Side-chain swaps in a minibinder against a SnoaL-like protein

The starting design is a helical minibinder of 69 residues that lays its first helix against a SnoaL-like domain-containing protein from Actinomycetes. All structures and binding outcomes here are computed, and none has been measured.

Target sequence: MSDLHAAADRVEIEALRGEFTDAGMMRDYDRFAALFTDDAVWRVPAVGVEFAGRAEIRAGIERLLGELWNYLLQATHPGIVRLDGDTATGRAYVLSFGGLRDGASHLNYSVYHDRYRRTPDGWRFAERVDEVKYLDTAPLTGAPPDHSGDVPPAGTEPASASRMRSSPNSNSSPKS

Starting design: GLNRVEVALAPMAFRIALVVARDDIEGSDDPEAVGREIFAALVPESDPDYEEKRRLFQEVFDRFRARRQ

A model of the two together, with the target as the first chain:
């Protein structure tokens, strides 16, 4: 390993945070789950979420995004990372908003409290805890463009060929 | 507002609990009883906002059931 090991670690952890947000928004559940160690925990205590282990995280994100949200958008921004050999901790920040499938609106600002672990395949989340700092449930008056909401209707009809067929799976940034 | 955030978050916690319990609700001969058990597990009778949370739960539960149609 080179003298640049610590700099690469920080860059990789920042990228991991970006991958979390993008994988969720793109509904790339396999990529989302791969961001975690096999024994990782993802928690949102304010709303009673706890998924323990990669399998539960994978099933959980798919179920929640598929059954709760009509659309969900997130903006993230830089946080902190503290390296300690093969582990690290950090804080990250997210503004989230969207329309729920039951017609409600939800806007929140959260702090992620993260633990990371170096694995043979790179850095992974060992723990991500979402601490809600602000919530607004006032109705959002905007909406995504129709074709940008490639979320299949739950239980009403099969995914329309016109909407689901156009959903690309290759728009992620180049792998690093 | 102070303290309104806790009550405002309750519907999201209820939605999540219902999504997690979907198979139990859909497989039950008495889905309303399953809903009551879910609510009782989430909100103790001693909760200072019990009645408001109960009303919010019923609204969320009714919408959850309706979307299955």
């Amino acid at each position: 390993m080179s003298d640049l090991h610590a700099a690469a670690d920080r860059v990789e952890i920042e990228a991991l945070r970006g991958e979390f947000t993008d994988a969720g928004m793109m509904r790339d559940y396999d990529r989302f789950a791969a961001l975690f160690t096999d024994d990782a925990v993802w928690r949102v205590p304010a709303v009673g979420v706890e998924f323990a282990g990669r399998a539960e995280i994978r099933a959980g994100i798919e179920r929640l995004l598929g059954e709760l949200w009509n659309y969900l958008l997130q903006a993230t921004h830089p946080g902190i990372v503290r390296l300690d050999g093969d582990t690290a901790t950090g804080r990250a920040y997210v503004l989230s908003f969207g329309g729920l499938r039951d017609g409600a609106s939800h806007l929140n600002y959260s702090v992620y409290h993260d633990r990371y672990r170096r694995t043979p395949d790179g850095w992974r989340f060992a723990e991500r805890v979402d601490e809600v700092k602000y919530l607004d449930t006032a109705p959002l008056t905007g909406a995504p463009p129709d074709h940008s909401g490639d979320v299949p209707p739950a239980g009403t009809e099969p995914a329309s060929a016109s909407r689901m067929r156009s959903s690309p799976n290759s728009n992620s940034s180049p792998k690093s | 507002g102070l303290n309104r955030v806790e009550v405002a978050l309750a519907p999201m916690a209820f939605r999540i609990a219902l999504v997690v319990a979907r198979d139990d609700i859909e497989g039950s001969d008495d889905p309303e009883a399953v809903g009551r058990e879910i609510f009782a597990a989430l909100v103790p009778e001693s909760d200072p906002d019990y009645e408001e949370k109960r009303r919010l739960f019923q609204e969320v539960f009714d919408r959850f059931r309706a979307r299955r149609q």

Along helix 1, the binder's L9, M12, A13, I16 and V19 cover a largely hydrophobic surface. Its R15, R22 and D23 form salt bridges with target D102, E67 and R63, respectively. From helix 3, binder R63 and R67 reach the target loop bearing R101 and D102. Note that each chain has an R63.

Problem: What follows from swapping R to M at position 15, in helix 1?

Solution: Predicted affinity falls, so the starting design remains the parent, the best design so far. R15 lies against target L68 and L100 and pairs with D102, whereas methionine reaches only L68. Binder R63 picks up a salt bridge to target D102, apparently without making up the loss.

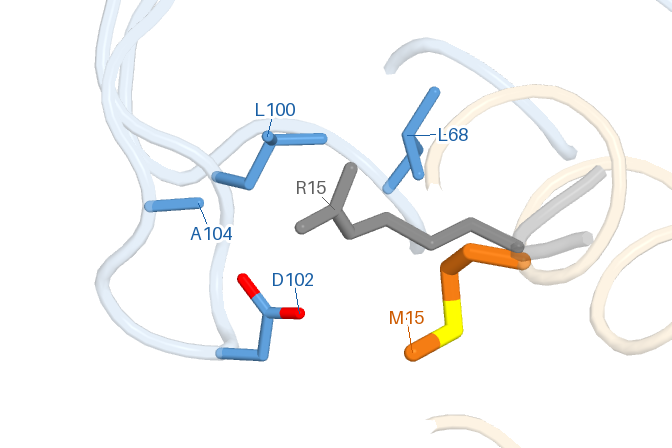
R to M at position 15, with the old side chain gray, the new one orange, and target L68, L100, D102 and A104 blue. Only one of the repeated predictions is pictured each time, with dashes for its possible hydrogen bonds; the text counts only contacts that most of the models share.

Problem: How does a candidate fare with V to M at position 5, M to G at position 12 and R to M at position 15?

Solution: It is predicted to bind far more weakly, and has no reliable pose. Binder V5 makes no steady contact, but M12 nestles among target V47, L68, W69, L100 and H106. Glycine would leave that hydrophobic site empty, plausibly compounding the loss of R15.

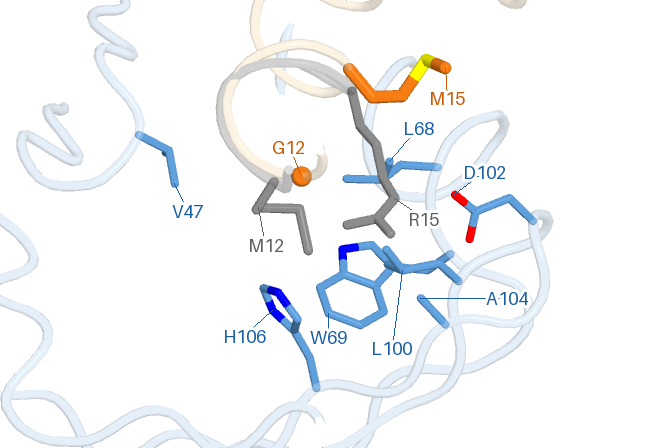
M to G at position 12 and R to M at position 15, with target V47, L68, W69, L100, D102 and H106.

Problem: What about V to L at position 19, A to P at position 40 and R to E at position 63?

Solution: The combination is computed to be strongly unfavorable, and its placement is uncertain. Leucine might crowd valine's site against target R63, E67 and L68. Proline could disrupt helix 2, away from the interface, and glutamate could repel target D102. Their separate effects are unknown.

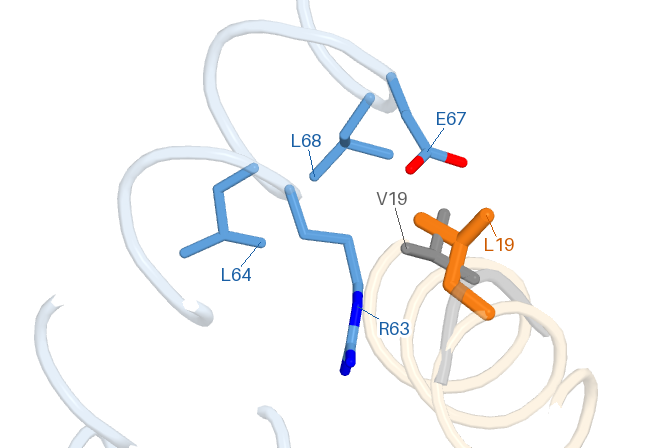
V to L at position 19, with target R63, L64, E67 and L68.

Problem: How does R to H at position 15 compare with the parent?

Solution: This swap is expected to reduce affinity. No dependable pose emerges, but histidine is shorter than arginine and mostly neutral, so it probably cannot maintain the salt bridge to target D102.

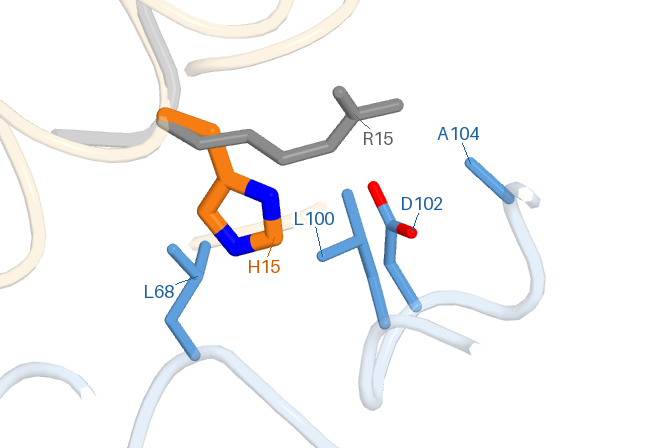
R to H at position 15, beside target L68, L100, D102 and A104.

Problem: What does R to A at position 15 do?

Solution: It is predicted to diminish binding. Alanine only grazes target L68 and loses L100 and D102. This suggests that arginine serves twice, packing with its long stem and pairing with its charged tip.

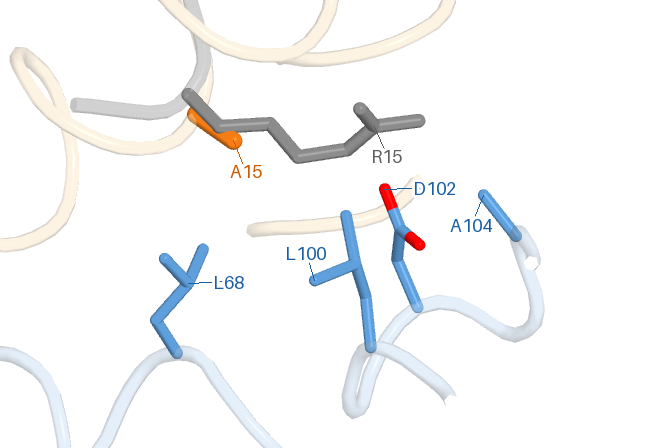
R to A at position 15, near target L68, L100, D102 and A104.

Problem: A candidate combines A to V at position 8, L to I at position 9 and A to V at position 13. What happens?

Solution: Predicted affinity is essentially unchanged, and the parent stays. V8 rests on target L135 and T137, where alanine only brushed L135. I9 keeps target L135 but trades V132 for V47, and V13 meets target V47 as alanine did. These helix 1 swaps seem to rearrange hydrophobic contact without net gain.

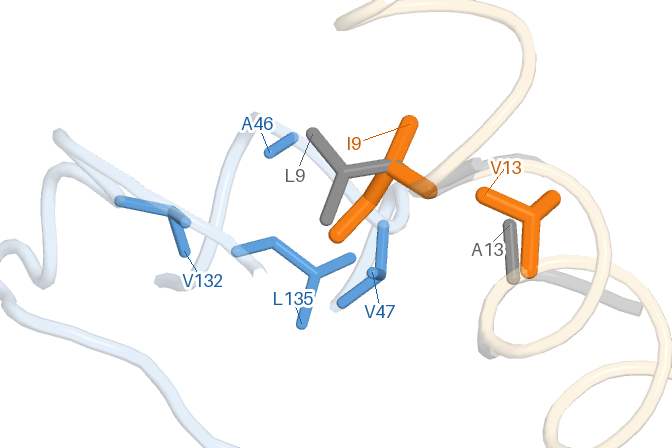
L to I at position 9 and A to V at position 13, with target A46, V47, V132 and L135.

Problem: What comes of R to S at position 36 with R to A at position 63?

Solution: The pair is computed to be about neutral and is not carried forward. Position 36, in helix 2, has no lasting target contact either way. Alanine at 63 gives up most of arginine's contact with target D102, which therefore appears dispensable.

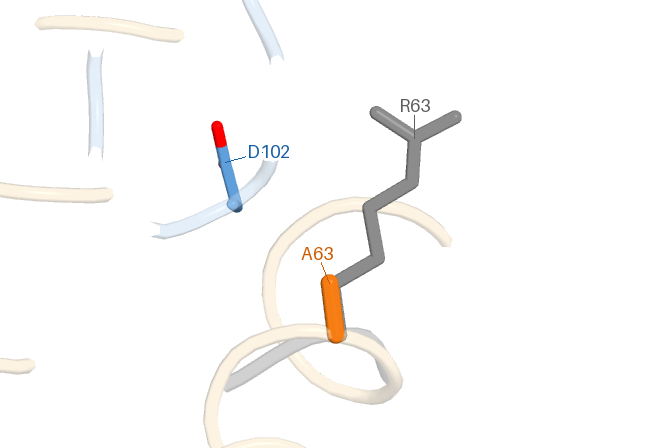
R to A at binder position 63, beside target D102.

Problem: How does R to G at position 15 fare?

Solution: Predicted affinity falls sharply, and the binder cannot be placed reliably. Like alanine, glycine has nothing to reach target L100 or D102. Its flexibility may also destabilize helix 1, which would explain the larger penalty.

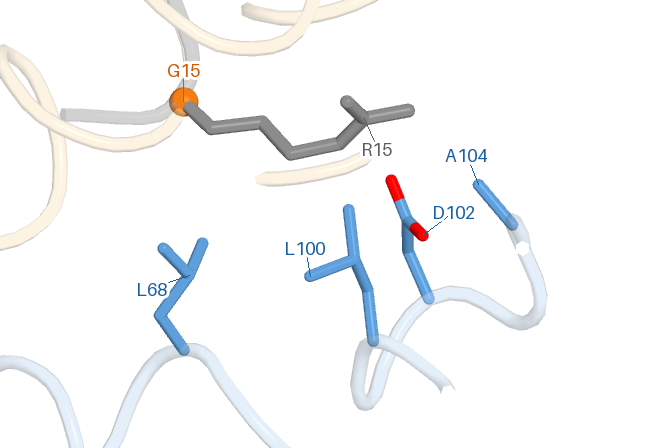
R to G at position 15, with target L68, L100, D102 and A104.

Problem: What is the effect of R to L at position 67, in helix 3?

Solution: The swap is expected to enhance affinity, and this candidate becomes the parent. Arginine hydrogen-bonds to the backbone of target R101, but also brings two positive charges together. Leucine still lies against target R101 and D102, so relief from repulsion probably outweighs the lost hydrogen bond.

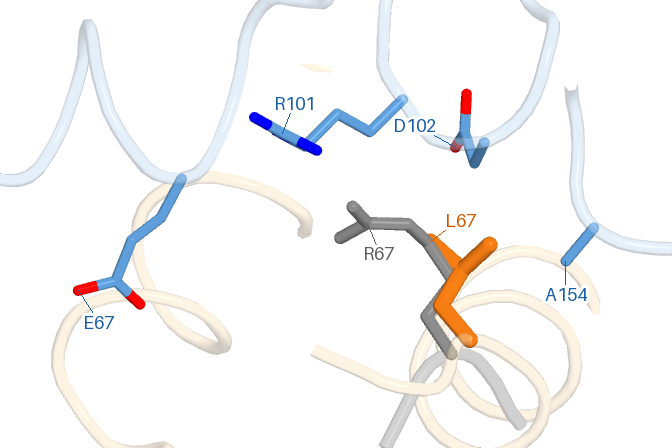
R to L at binder position 67, with target E67, R101, D102 and A154.

Problem: What follows from L to F at position 9 with V to L at position 20?

Solution: The candidate is predicted to bind more tightly, and both swaps are kept. In the parent, L9 touches target V47 and L135, and phenylalanine adds A46 and V132. Where V20 only skims target R63, leucine settles against F51, R63 and L64. Fuller packing at both ends of the contact strip is the likely reason, though neither swap can be credited alone.

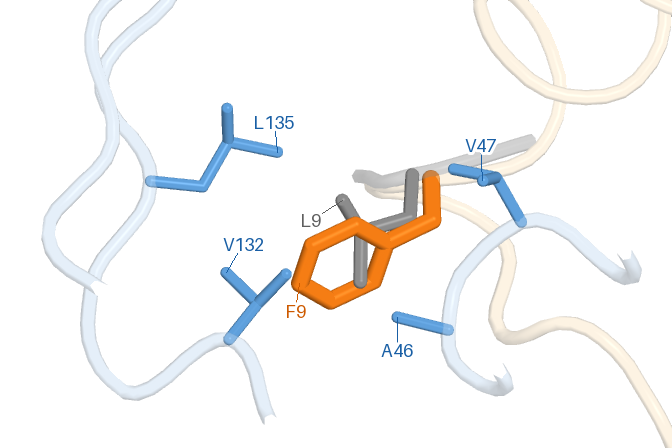
L to F at position 9, with target A46, V47, V132 and L135.

Problem: How do D to H at position 23 and L to Y at position 67 act together?

Solution: They are predicted to diminish binding, so the parent stands. H23 loses the salt bridge to target R63. The pose shifts, with Y67 leaving target D102 to touch A46 and hydrogen-bond to the backbone of V132, while binder L20 loses target F51. The new contacts apparently fail to repay those lost.

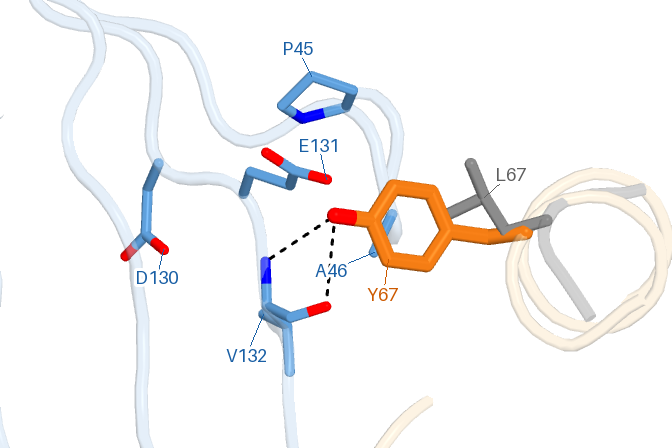
L to Y at position 67, with the old binder laid onto the new pose, near target P45, A46, D130, E131 and V132.

Problem: What about R to S at position 22 with I to V at position 25?

Solution: This pair is expected to reduce affinity greatly and is set aside. Serine cannot form arginine's salt bridge with target E67, while I25 has no steady target contact and might instead support the binder's fold. With no trustworthy pose, the cause remains unresolved.

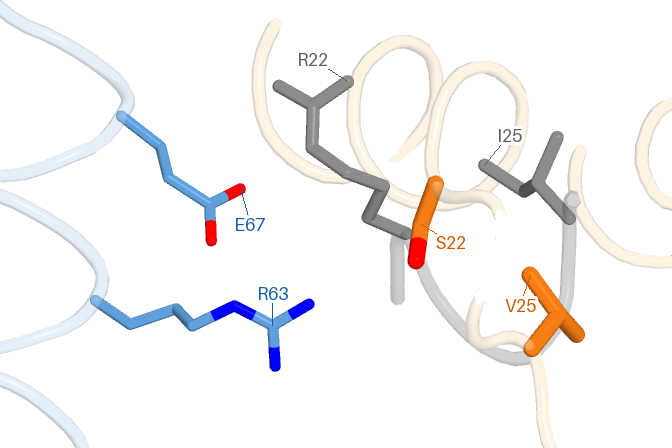
R to S at position 22 and I to V at position 25, laid onto the parent's pose, beside target R63 and E67.

Problem: What does V to F at position 19 do?

Solution: It is computed to be highly unfavorable. Valine fits against R63, L64, E67 and L68 on the target's helix, and phenylalanine retains only E67. Binder L20 also loses target R63 and L64, and binder D23 loses its salt bridge. The ring seems too bulky and probably pries its neighbors away.

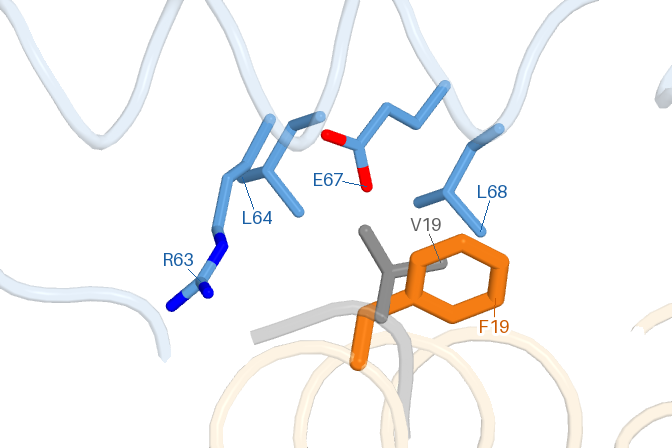
V to F at position 19, against target R63, L64, E67 and L68.

Problem: A candidate carries A to G at position 8, P to K at position 11 and R to S at position 22. How does it compare?

Solution: Predicted affinity rises, making this the new parent. S22 hydrogen-bonds to target R63 and E67, while binder R68 takes over the salt bridge to E67. G8 only brushes target L135 and T137. Position 11 makes no steady contact, but replacing proline may stabilize helix 1. No swap is isolated, though serine at 22 is evidently tolerated here, despite its earlier result alongside V25.

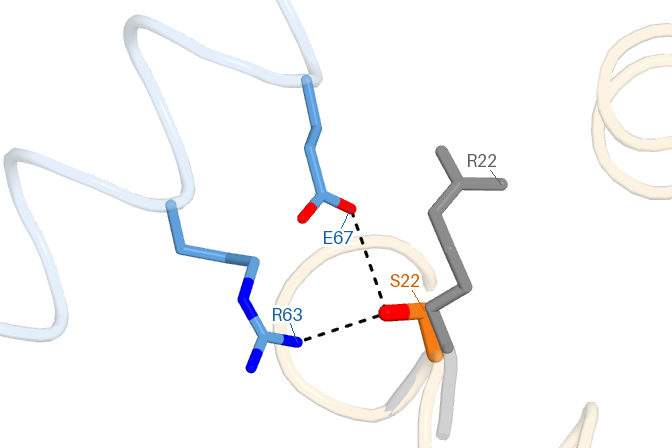
R to S at position 22, with target R63 and E67.

Problem: What comes of M to R at position 12 with R to N at position 63?

Solution: The candidate is predicted to bind much more weakly and is dropped. R12 keeps target V47 and H106 but loses L68, W69 and L100. N63 gives up both packing and a backbone hydrogen bond with target D102. Since alanine at 63 was tolerated earlier, the charge in methionine's hydrophobic site is the likelier cause.

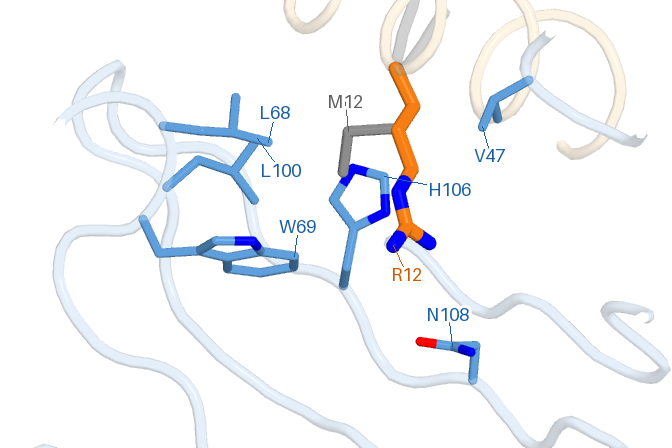
M to R at position 12, among target V47, L68, W69, L100, H106 and N108.

Problem: How does D to H at position 23 fare alone?

Solution: Predicted affinity falls steeply, and the parent is retained. The pose is uncertain, but histidine lacks the negative charge that pairs aspartate with target R63, so an anchor at this end of helix 1 is probably lost.

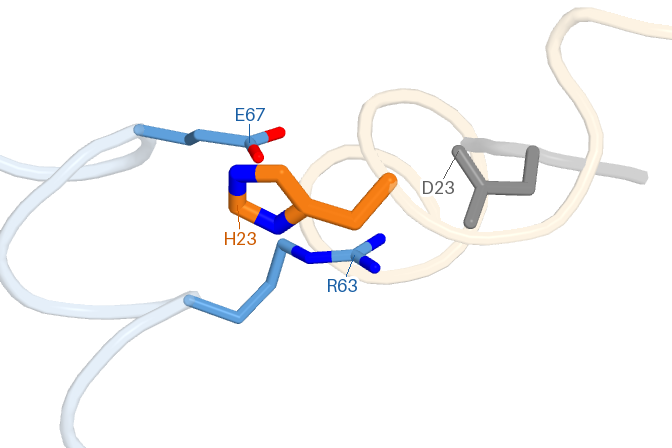
D to H at position 23, laid onto the parent's pose, near target R63 and E67.

The best design of the series carries G8, F9, K11, L20, S22 and L67. It has a confidently modelled interface and is predicted to bind far more tightly than the start.

Final design: GLNRVEVGFAKMAFRIALVLASDDIEGSDDPEAVGREIFAALVPESDPDYEEKRRLFQEVFDRFRALRQ

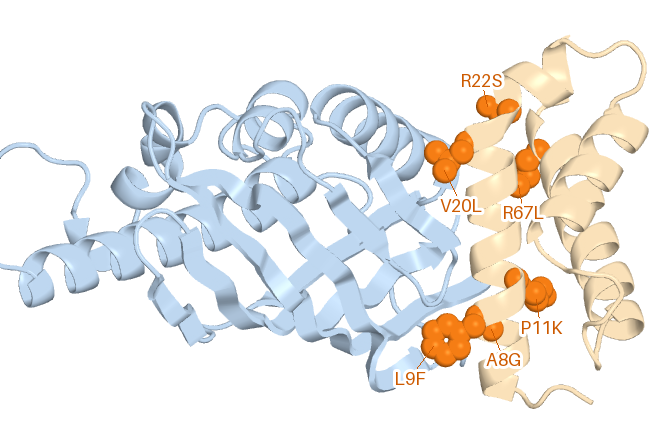
The final complex, with the target pale blue, the binder pale orange and side chains that differ from the start as orange spheres.

Against this target, the predictions favor a helix with a hydrophobic face: methionine at binder position 12, A13 and I16 over target V47, compact valine at 19, and the larger F9 and L20 as a pair. They also favor two charged anchors, binder R15 for target D102 and binder D23 for target R63. Near target R101, leucine at binder position 67 is preferred to arginine, and target E67 can pair with arginine from binder position 22 or 68. The predictions argue against replacing either anchor or placing a bulky ring at 19 and, less directly, against glycine or a positive charge at 12.